# Fitting an antibody to a MIP18 family-like domain

This site poses a mixed chemical problem. One loop sets acidic side chains among nonpolar ones, while aromatic residues lie on neighboring loops and helices. A binder has to offset the cost of stripping water from the charges while also fitting the greasy surfaces.

The target is a bacterial MIP18 family-like domain-containing protein, possibly just one domain of it: MREALREIIDPEIGLNVIQLGLIRNVRIEPDQVMIRMILTTPFCPYGPALIEMTRQKAEQALGIPAFIELGMEMWDFSMMEEGIDLGWGLY

The starting binder is an antibody Fv: VH: EVQLVESGGGLVQPGGSLRLSCAASGLIVSKNAMRWVRQAPGKGLEWVSLILTNGDTYYADSVKGRFIISRHNSKNILYLQMNSLRAEDTAVYFCARGFRPIGMFVWGQGTAVTVSA VL: DIQLTQSPSFLSASVGDRVTITCRASQGDLRLTAWYQQKPGRAPKLLIYAADKLHSGVPSRFSGSGSGTVFTLTISSLQPEDFATYYCQQYSGYSVTFGQGTKLEIK

Predicted complex (target, then binder):
């Protein structure tokens, strides 16, 4: 499942939801999966599409219903996977 | 080092066309959201256009239907095609890299466009 | 769309002064405020992002704060090189809105 979610790209940043650390918690139950997800900013115009694509991909990967719960924490660069560089002062 | 260098500005008559270029080094244009921002003489900053990494484009209402943002991936160049130019399009045009959590943290030095009869 | 109104539009101050510039948004708490410095004939330079985070390489005398509809940029001890125009910025959907600018002159 985690590797399948790497296909879902934030179109502004150009990184996937796993690289960005947007998947905060995964709870797999016998009959469903609950995914807690955040967005990089409040009121993100790409948010609804990212959420639905994440839900669909998780459902496809696990073969059981998937549900997305939006998290309350503010996104921060420290949530990104190790070794990711946005070129902030360098390439 | 990341650099953005605009070119293609100049003097053009109302109703004319001009294509601006933004050559990038130290970043890959197709892997970044890129924007054009302009500044009329003695005025503030005005957002013009956005191209996302997936190729989707967006425009300010004042330029919609007249301006086209695009890119050439192998040349690593961002473009702004400006058609049906008006006097109010007179400005210095900047290209910039940025995204919503931060704003625009890489800017070019700008290219001047003057629309005058 | 969001409208951003800066105050004051023009400010004159002495080296060493504490300076505060205010940005008022027409809509609620977005916390996406960025601040830019622009010197004549130059491109804008990012100072503050996410209302209160200092961009890399920016002197620590610059700070940002705010929530709701009001955001501030503060220079704790004004230096001669701080002569510039300052802009606040927020996102509105796919677009970007800038404040009208605050021109800061050193007495």
């Amino acid at each position: 499942m985690r590797e399948a979610l790497r296909e879902i790209i934030d179109p502004e940043i150009g990184l996937n939801v796993i690289q960005l650390g947007l998947i905060r918690n995964v709870r797999i139950e016998p009959d469903q999966v609950m995914i807690r997800m955040i967005l990089t900013t409040p009121f993100c115009p790409y948010g609804p599409a990212l959420i639905e694509m994440t839900r669909q991909k998780a459902e496809q990967a696990l073969g059981i219903p998937a549900f997305i719960e939006l998290g309350m924490e503010m996104w921060d660069f420290s949530m990104m996977e190790e070794g990711i560089d946005l070129g902030w002062g360098l390439y | 080092e990341v650099q953005l260098v605009e070119s293609g500005g100049g003097l053009v008559q109302p109703g004319g066309s001009l294509r601006l270029s933004c050559a990038a080094s130290g970043l890959i244009v197709s892997k970044n959201a890129m924007r054009w921002v302009r500044q009329a003489p003695g005025k503030g900053l005005e957002w013009v256009s956005l191209i996302l990494t997936n190729g989707d484009t967006y425009y300010a209402d004042s330029v919609k239907g007249r301006f086209i943002i695009s890119r050439h991936n192998s040349k690593n160049i961002l473009y702004l095609q400006m058609n049906s130019l008006r006097a109010e399009d007179t400005a210095v045009y900047f290209c910039a890299r940025g995204f919503r959590p931060i704003g625009m943290f890489v800017w070019g030095q700008g290219t001047a466009v003057t629309v005058s009869a | 769309d969001i409208q951003l109104t800066q105050s004051p539009s023009f400010l004159s101050a002495s080296v060493g002064d504490r300076v505060t510039i205010t940005c008022r948004a027409s809509q609620g708490d977005l916390r996406l405020t960025a601040w830019y410095q622009q010197k004549p004939g130059r491109a804008p330079k990012l100072l503050i992002y996410a209302a209160d985070k200092l961009h890399s390489g920016v002197p620590s005398r610059f700070s940002g704060s705010g929530s709701g509809t009001v955001f501030t940029l503060t220079i704790s001890s004004l230096q001669p090189e701080d002569f510039a125009t300052y802009y606040c910025q927020q996102y509105s959907g796919y677009s970007v809105t800038f404040g009208q600018g605050t021109k800061l002159e050193i007495k």

Numbering runs sequentially along each chain, without an antibody numbering scheme. All structures and binding changes here are computed, not measured. Each variant is built on the baseline, the best design so far, and compared with it.

## Heavy-chain L52I with light-chain L32R/Y94G

Problem: If you tried these substitutions, what outcome for binding would you anticipate?

Solution: A large predicted decline. In the baseline, heavy-chain Leu52 rests against target Pro11, Glu12 and Tyr46, light-chain Leu32 against target Thr41, and light-chain Tyr94 against target Pro45 and Tyr46. The variant cannot be placed reliably. Removing the aromatic ring could be costly, but so could either other change.

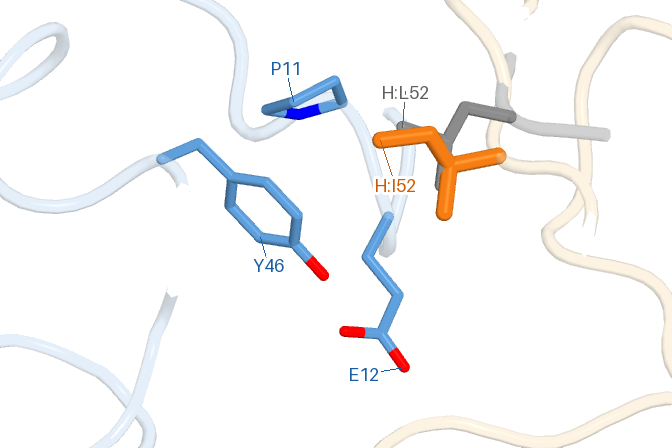
Heavy-chain L52I near target Pro11, Glu12 and Tyr46, with the old side chain gray, the new one orange and target residues blue. Only one of the repeated predictions is pictured each time, with dashes for its possible hydrogen bonds; the text counts only contacts that most of the models share.

## Heavy-chain R97I with light-chain D29I/Y94V

Problem: Is the effect of these substitutions on affinity positive, negative, or null?

Solution: Strongly negative in the prediction, again without a trustworthy complex. Heavy-chain Arg97 hydrogen-bonds to the backbone of target Leu86, which an isoleucine side chain cannot do. Light-chain Asp29 only grazes target Phe43. Losing the light-chain Tyr94 ring is common to both variants so far, though neither isolates it.

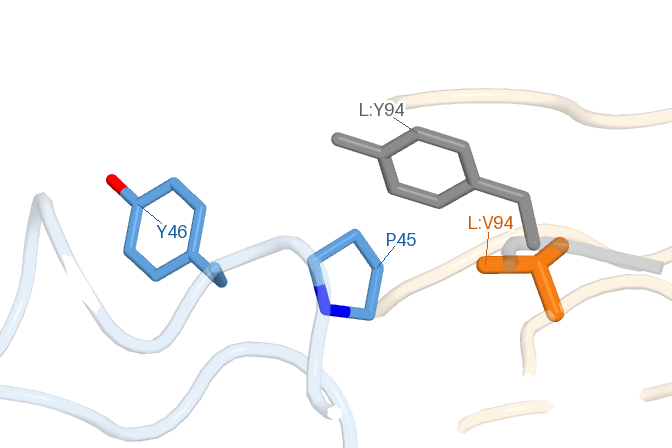
Light-chain Y94V beside target Pro45 and Tyr46.

## Heavy-chain R100H

Problem: Suppose R100H were introduced. What would happen to binding?

Solution: It is predicted to weaken. In the third heavy-chain binding loop, CDR-H3, Arg100 lies against target Glu12 and Pro45 and hydrogen-bonds to target Thr41. Histidine keeps the backbone bond to Glu12 and adds another, but loses the Pro45 contact and only packs against Thr41. New light-chain contacts with target Phe43 do not compensate, suggesting that arginine's reach or charge matters.

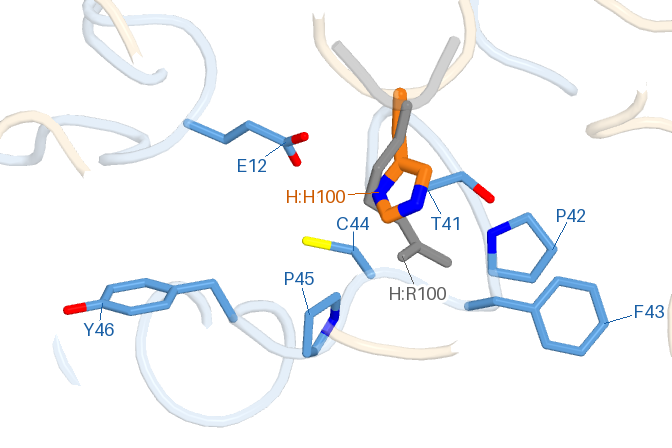
Heavy-chain R100H near target Glu12, Thr41 and Pro45.

## Light-chain R31K

Problem: If R31K were made, would binding suffer?

Solution: No, it is expected to hold steady. Neither side chain keeps a consistent contact with the target, and the positive charge is conserved. The baseline retains arginine.

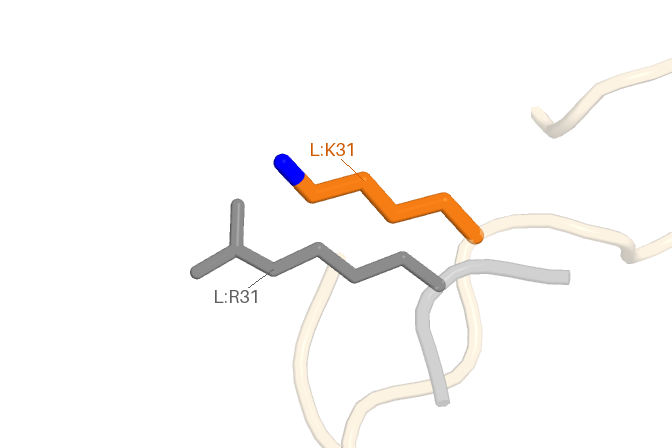
Light-chain R31K, with no target residue close enough to draw.

## Heavy-chain G26I/L50F/F99Y

Problem: What outcome would you anticipate from these substitutions?

Solution: A decline in predicted binding. Heavy-chain position 26 stays off the interface, and Phe50 loses leucine's faint contact with target Tyr46. Tyr99 keeps phenylalanine's contacts with target Glu12 and Ile13 and adds target Trp88. These contacts do not explain the loss.

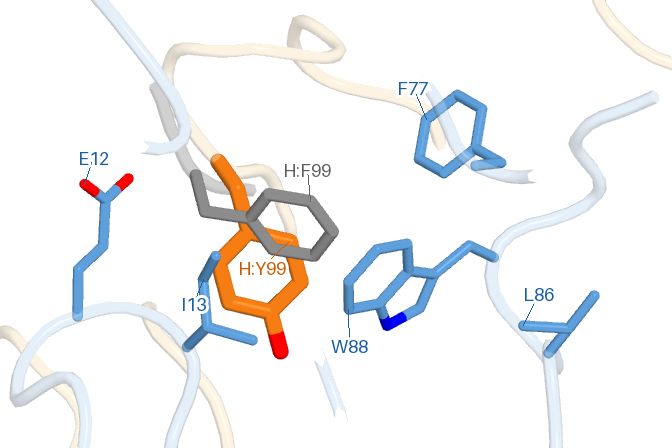
Heavy-chain F99Y near target Glu12, Ile13 and Trp88.

## Heavy-chain I28F

Problem: Is the effect of I28F on affinity positive, negative, or null?

Solution: Null, as modelled. Heavy-chain Ile28 only brushes target Tyr91, and phenylalanine finds no lasting partner. This peripheral contact seems dispensable, and the baseline is unchanged.

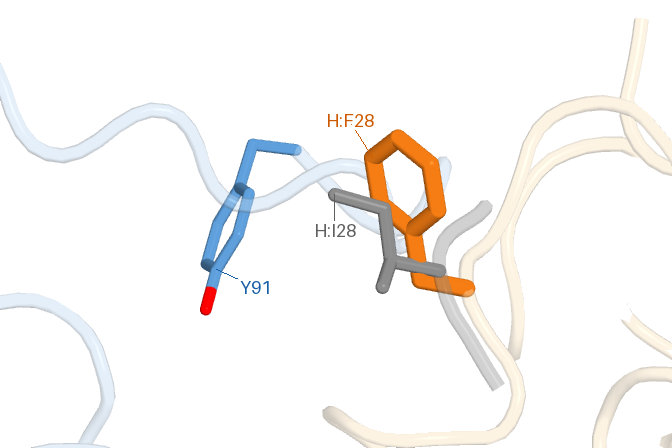
Heavy-chain I28F beside target Tyr91.

## Light-chain H55R

Problem: Suppose H55R were introduced. What would happen to binding?

Solution: Probably little change, by the prediction. Light-chain His55 grazes target Trp88, while the longer arginine also skims target Gly89 and Leu90. Light-chain Ser56 gains a hydrogen bond to the backbone of target Tyr91, but this is not enough to replace the baseline.

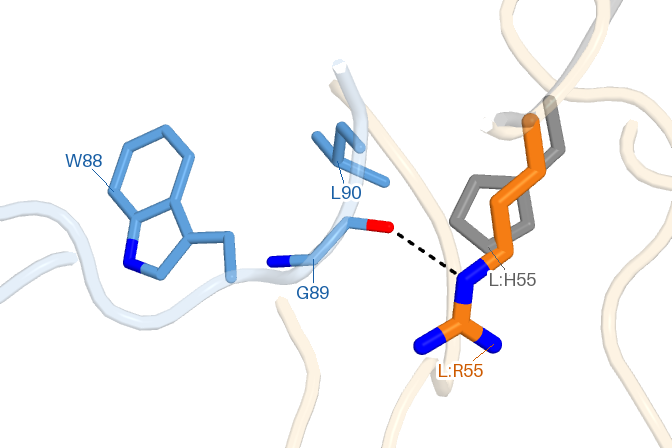
Light-chain H55R near target Trp88, Gly89 and Leu90.

## Heavy-chain R97K/I102V with light-chain Y94D

Problem: If these substitutions were made, would binding suffer?

Solution: Yes, predicted binding suffers. Heavy-chain Lys97 loses arginine's bond to target Leu86, while Val102 retains isoleucine's partners, target Phe77 and Trp88. Light-chain Asp94 still meets target Pro45 but gives up Tyr46. Either lost contact could contribute, as could valine's smaller volume.

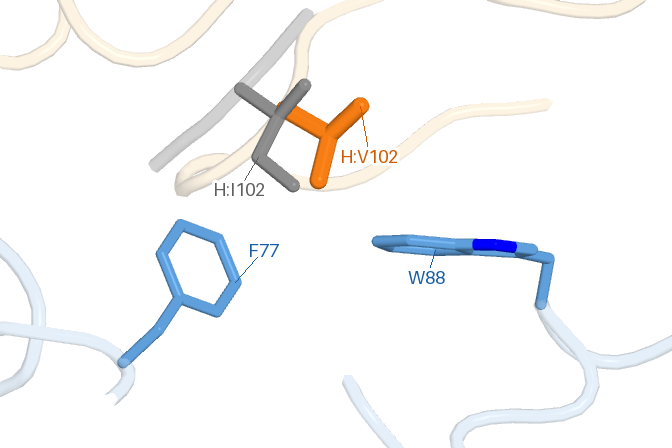
Heavy-chain I102V against target Phe77 and Trp88.

## Heavy-chain A33M/T53Y with light-chain G93A

Problem: What outcome would you anticipate from these substitutions?

Solution: A predicted decline. Heavy-chain Met33 contacts target Glu12 less well than alanine does. Heavy-chain Tyr53 spreads from target Pro11 to Gly14, and its backbone hydrogen bond moves from Pro11 to Glu12. Light-chain Ala93 loses a marginal contact with target Pro45. The salt bridge from heavy-chain Arg35 to target Glu12 also disappears, so added bulk may be disturbing the pocket around this carboxylate.

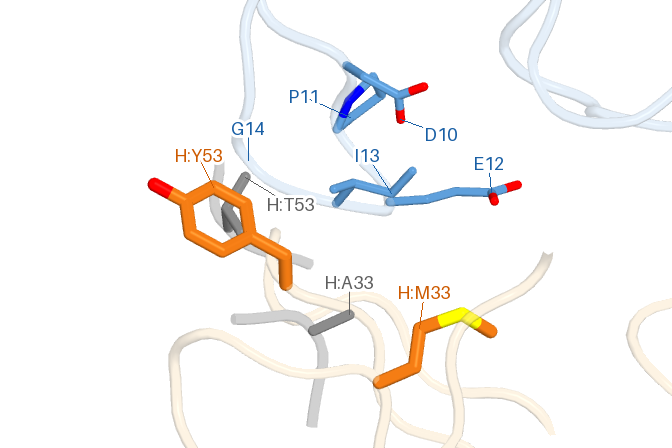
Heavy-chain T53Y/A33M along target Asp10 through Gly14.

## Heavy-chain L50R/F99M with light-chain G93I

Problem: Is the effect of these substitutions on affinity positive, negative, or null?

Solution: Negative, as computed. Heavy-chain Arg50 and Arg100 form salt bridges with target Glu12, but that residue loses its Arg35 bridge, Ala33 packing and backbone bond from Arg100. Heavy-chain Met99 trades target Glu12 for Leu86, and light-chain Ile93 settles against target Pro45. New charge pairs may bring little when they displace an existing network.

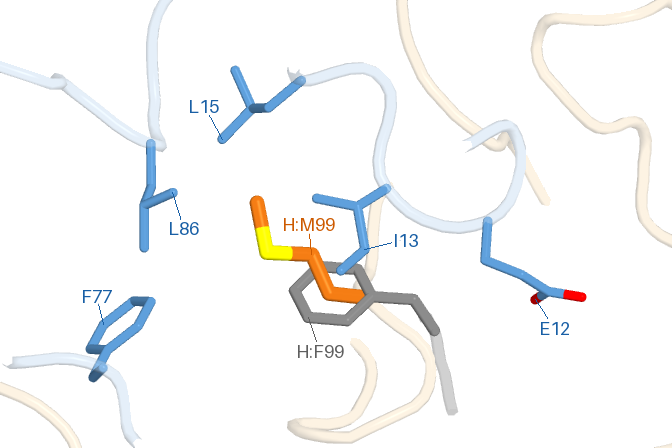
Heavy-chain F99M near target Glu12, Ile13 and Leu86.

## Heavy-chain I102T

Problem: Suppose I102T were introduced. What would happen to binding?

Solution: It is predicted to weaken sharply. Heavy-chain Ile102 packs against target Phe77 and Trp88, whereas threonine leaves both and just grazes target Leu86. The binder shifts, and heavy-chain Arg100 loses its hydrogen bonds to target Thr41 and Glu12, despite gaining a salt bridge with the latter. The aromatic patch appears to need a nonpolar anchor here.

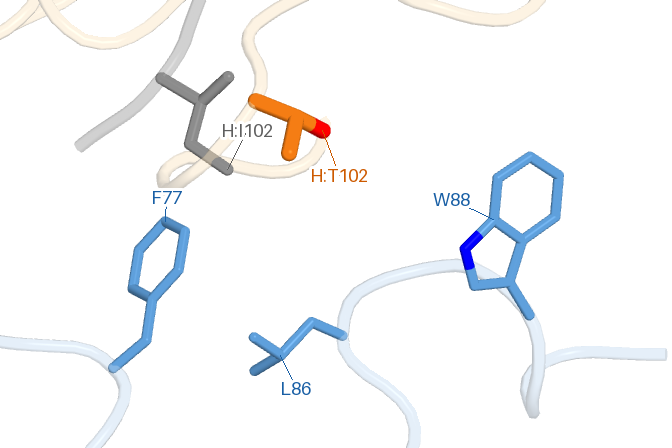
Heavy-chain I102T near target Phe77, Leu86 and Trp88.

## Heavy-chain F99K

Problem: If F99K were made, would binding suffer?

Solution: Yes, severely in the prediction, with no dependable binding arrangement. Lysine might seem a good partner for target Glu12, but heavy-chain Phe99 also covers target Ile13. A full charge is plausibly hard to bury beside that nonpolar residue and the binder's nearby arginines.

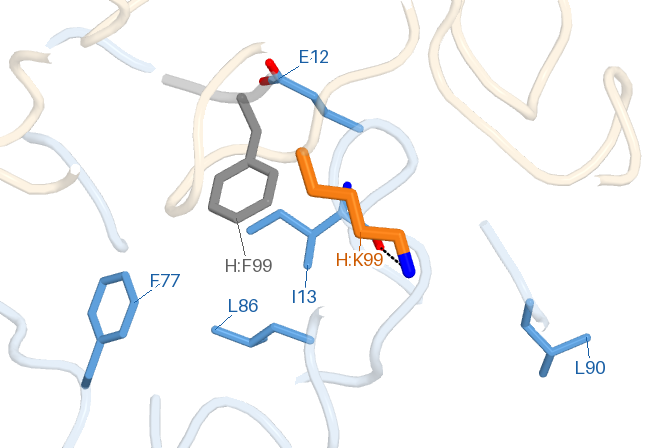
Heavy-chain F99K near target Glu12, Ile13 and Phe77.

## Light-chain Y49L

Problem: What outcome would you anticipate from Y49L?

Solution: Essentially no predicted change. This light-chain framework position packs against target Phe77 with either side chain, and leucine also reaches target Leu90. Nonpolar contact seems sufficient without a ring. The baseline keeps tyrosine.

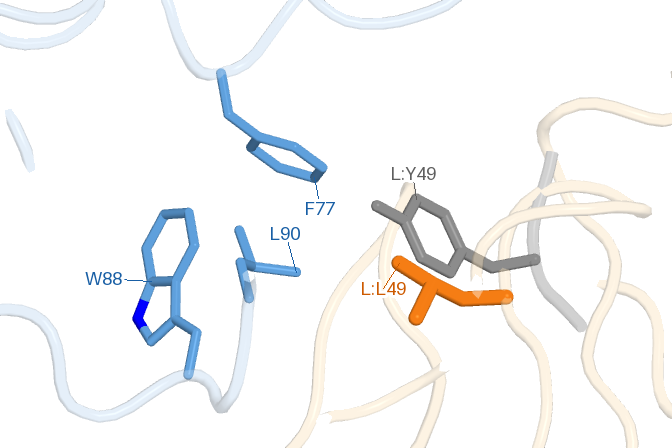
Light-chain Y49L near target Phe77, Trp88 and Leu90.

## Heavy-chain T53G

Problem: Is the effect of T53G on affinity positive, negative, or null?

Solution: Negative, in the model. Heavy-chain Thr53 holds target Pro11 through packing and through both side-chain and backbone hydrogen bonds. Glycine keeps only the backbone bond, and new bonds from heavy-chain Arg97 to the target backbone do not make up the difference. Lost packing or added loop flexibility may be responsible.

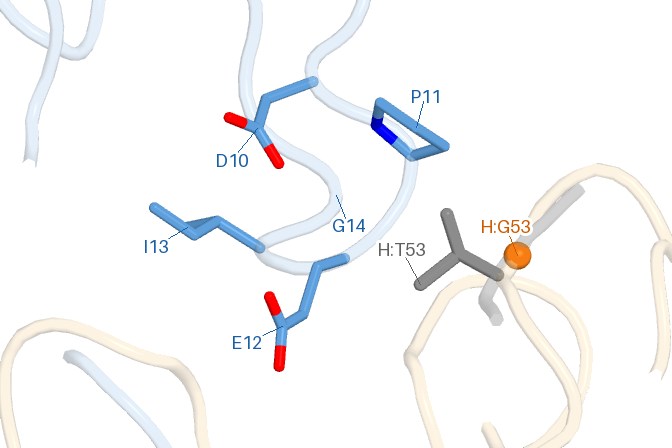
Heavy-chain T53G beside target Asp10, Pro11 and Glu12.

## Heavy-chain L52D/F99N/P101L

Problem: Suppose these substitutions were introduced. What would happen to binding?

Solution: It is predicted to improve, and this variant becomes the baseline. Heavy-chain Asp52 keeps leucine's contact with target Pro11 and hydrogen-bonds to target Tyr46. Neutral Asn99 retains target Glu12 and Ile13 and adds Trp88. Where Pro101 meets target Thr41 and Trp75, Leu101 spans Ile13, Thr40, Trp75 and Phe77.

Heavy-chain Arg100 now forms salt bridges with target Asp10 and Glu12, though it loses its bond to Thr41, and heavy-chain Ile102 leaves target Phe77. Replacing proline may let the loop serve both the acidic and nonpolar patches, but no single substitution can be credited.

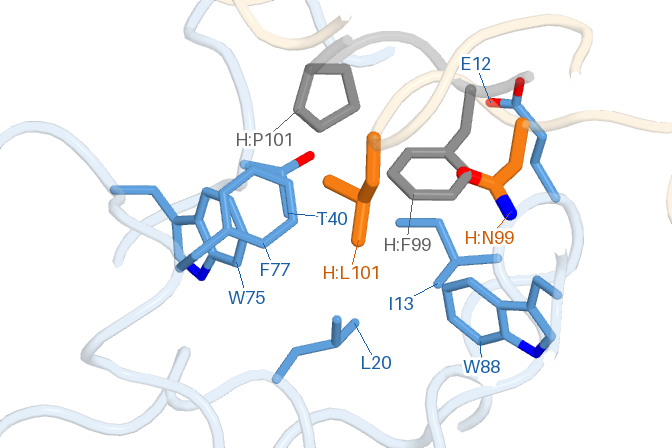
Heavy-chain P101L/F99N near target Glu12, Ile13, Thr40, Trp75, Phe77 and Trp88.

## Light-chain R31K on the L52D/F99N/P101L background

Problem: If R31K were made now, would binding suffer?

Solution: Yes, it is expected to suffer. In this baseline, light-chain Arg31 lies against target Met74. Lysine exchanges that packing for a salt bridge with target Asp76, which may be worth less if exposed to water. The earlier neutral result fits a position that then had no contact to lose.

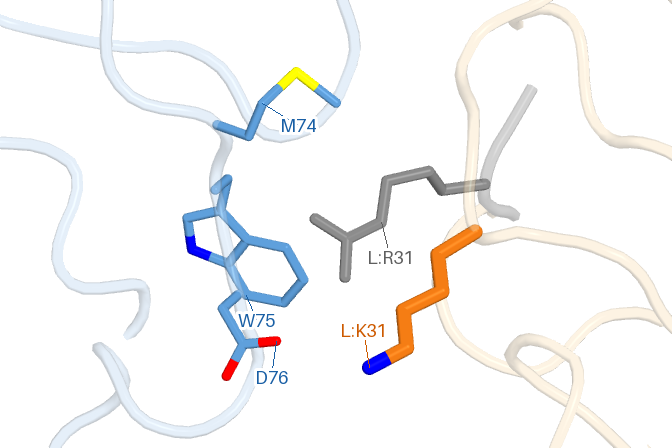
Light-chain R31K near target Met74, Trp75 and Asp76.

## Light-chain H55R on the L52D/F99N/P101L background

Problem: What outcome would you anticipate from H55R now?

Solution: A predicted improvement, and the substitution is carried forward. Light-chain His55 has no stable contact here, and arginine only brushes target Trp88 and Gly89. Heavy-chain Ile102 regains target Phe77, while heavy-chain Arg97 loses a bond to the target Trp88 backbone. The benefit may be indirect, since the Ile102 contact is already present in the earlier background, where H55R is neutral.

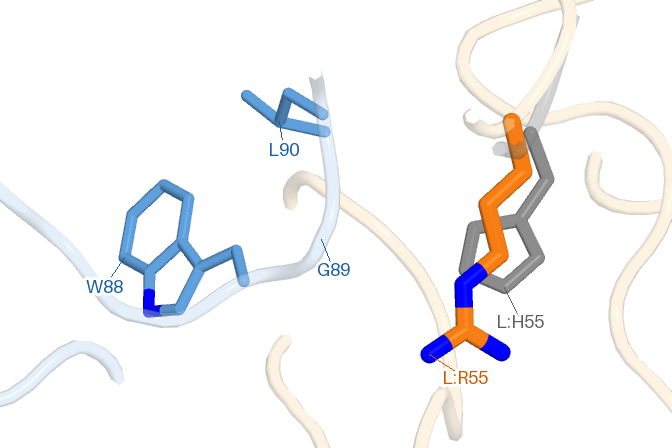
Light-chain H55R beside target Trp88, Gly89 and Leu90.

## Heavy-chain T53L

Problem: Is the effect of T53L on affinity positive, negative, or null?

Solution: Null, as predicted, so threonine stays. Heavy-chain Leu53 loses the side-chain hydrogen bond but keeps the backbone bond and packing with target Pro11, and adds contact with Glu12. Set beside glycine, this suggests that a side chain covering Pro11 can do without the hydroxyl.

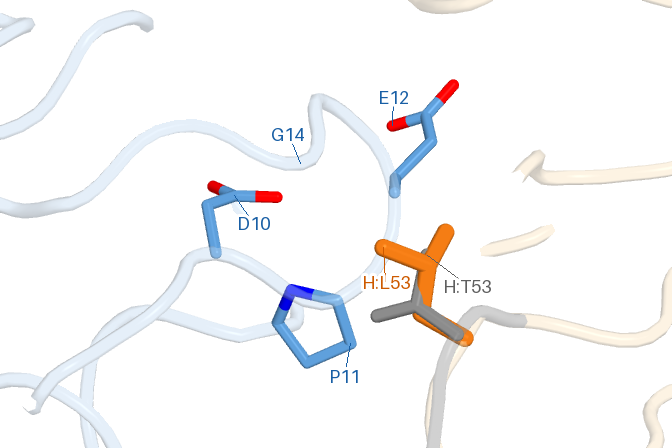
Heavy-chain T53L beside target Pro11, Glu12 and Gly14.

## What this target wants from a binder

The best design combines heavy-chain L52D/F99N/P101L with light-chain H55R. It is predicted to bind far better than the start, with a confidently modelled interface.

Its sequence is: VH: EVQLVESGGGLVQPGGSLRLSCAASGLIVSKNAMRWVRQAPGKGLEWVSLIDTNGDTYYADSVKGRFIISRHNSKNILYLQMNSLRAEDTAVYFCARGNRLIGMFVWGQGTAVTVSA VL: DIQLTQSPSFLSASVGDRVTITCRASQGDLRLTAWYQQKPGRAPKLLIYAADKLRSGVPSRFSGSGSGTVFTLTISSLQPEDFATYYCQQYSGYSVTFGQGTKLEIK

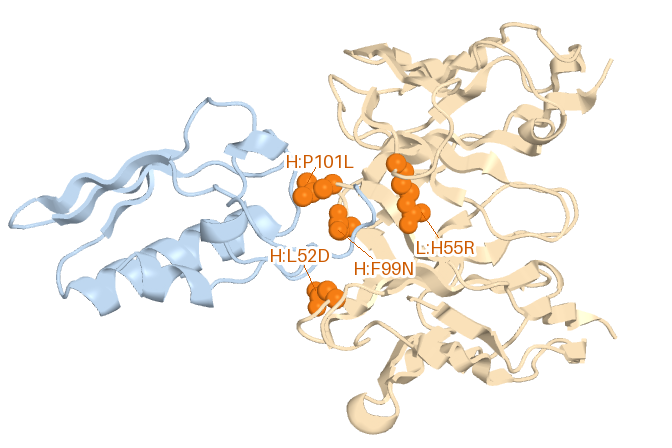
The final complex, with the target pale blue, the binder pale orange and side chains that differ from the start as orange spheres.

At the target's acidic loop, the predictions favor heavy-chain Arg35 paired with Glu12 and heavy-chain Arg100 reaching both Asp10 and Glu12. Nearby, the best design keeps a small heavy-chain Ala33 and an uncharged Asn99. Threonine or leucine at heavy-chain position 53 covers target Pro11 while preserving the backbone bond.

On target Trp75, Phe77 and Trp88, they favor nonpolar packing from heavy-chain Leu101, Ile102 and Phe105, supported by light-chain Tyr49. Heavy-chain Asp52 and light-chain Tyr94 engage target Tyr46, although the evidence for them, as for Asn99 and Leu101, comes only from combined substitutions. With the three heavy-chain changes present, arginine is preferred at light-chain positions 31 and 55.

The predictions disfavor heavy-chain lysine at 99, threonine at 102, histidine at 100 and glycine at 53. They also suggest caution about displacing the heavy-chain Arg35 salt bridge, and about assuming that a neutral substitution stays neutral once the interface changes.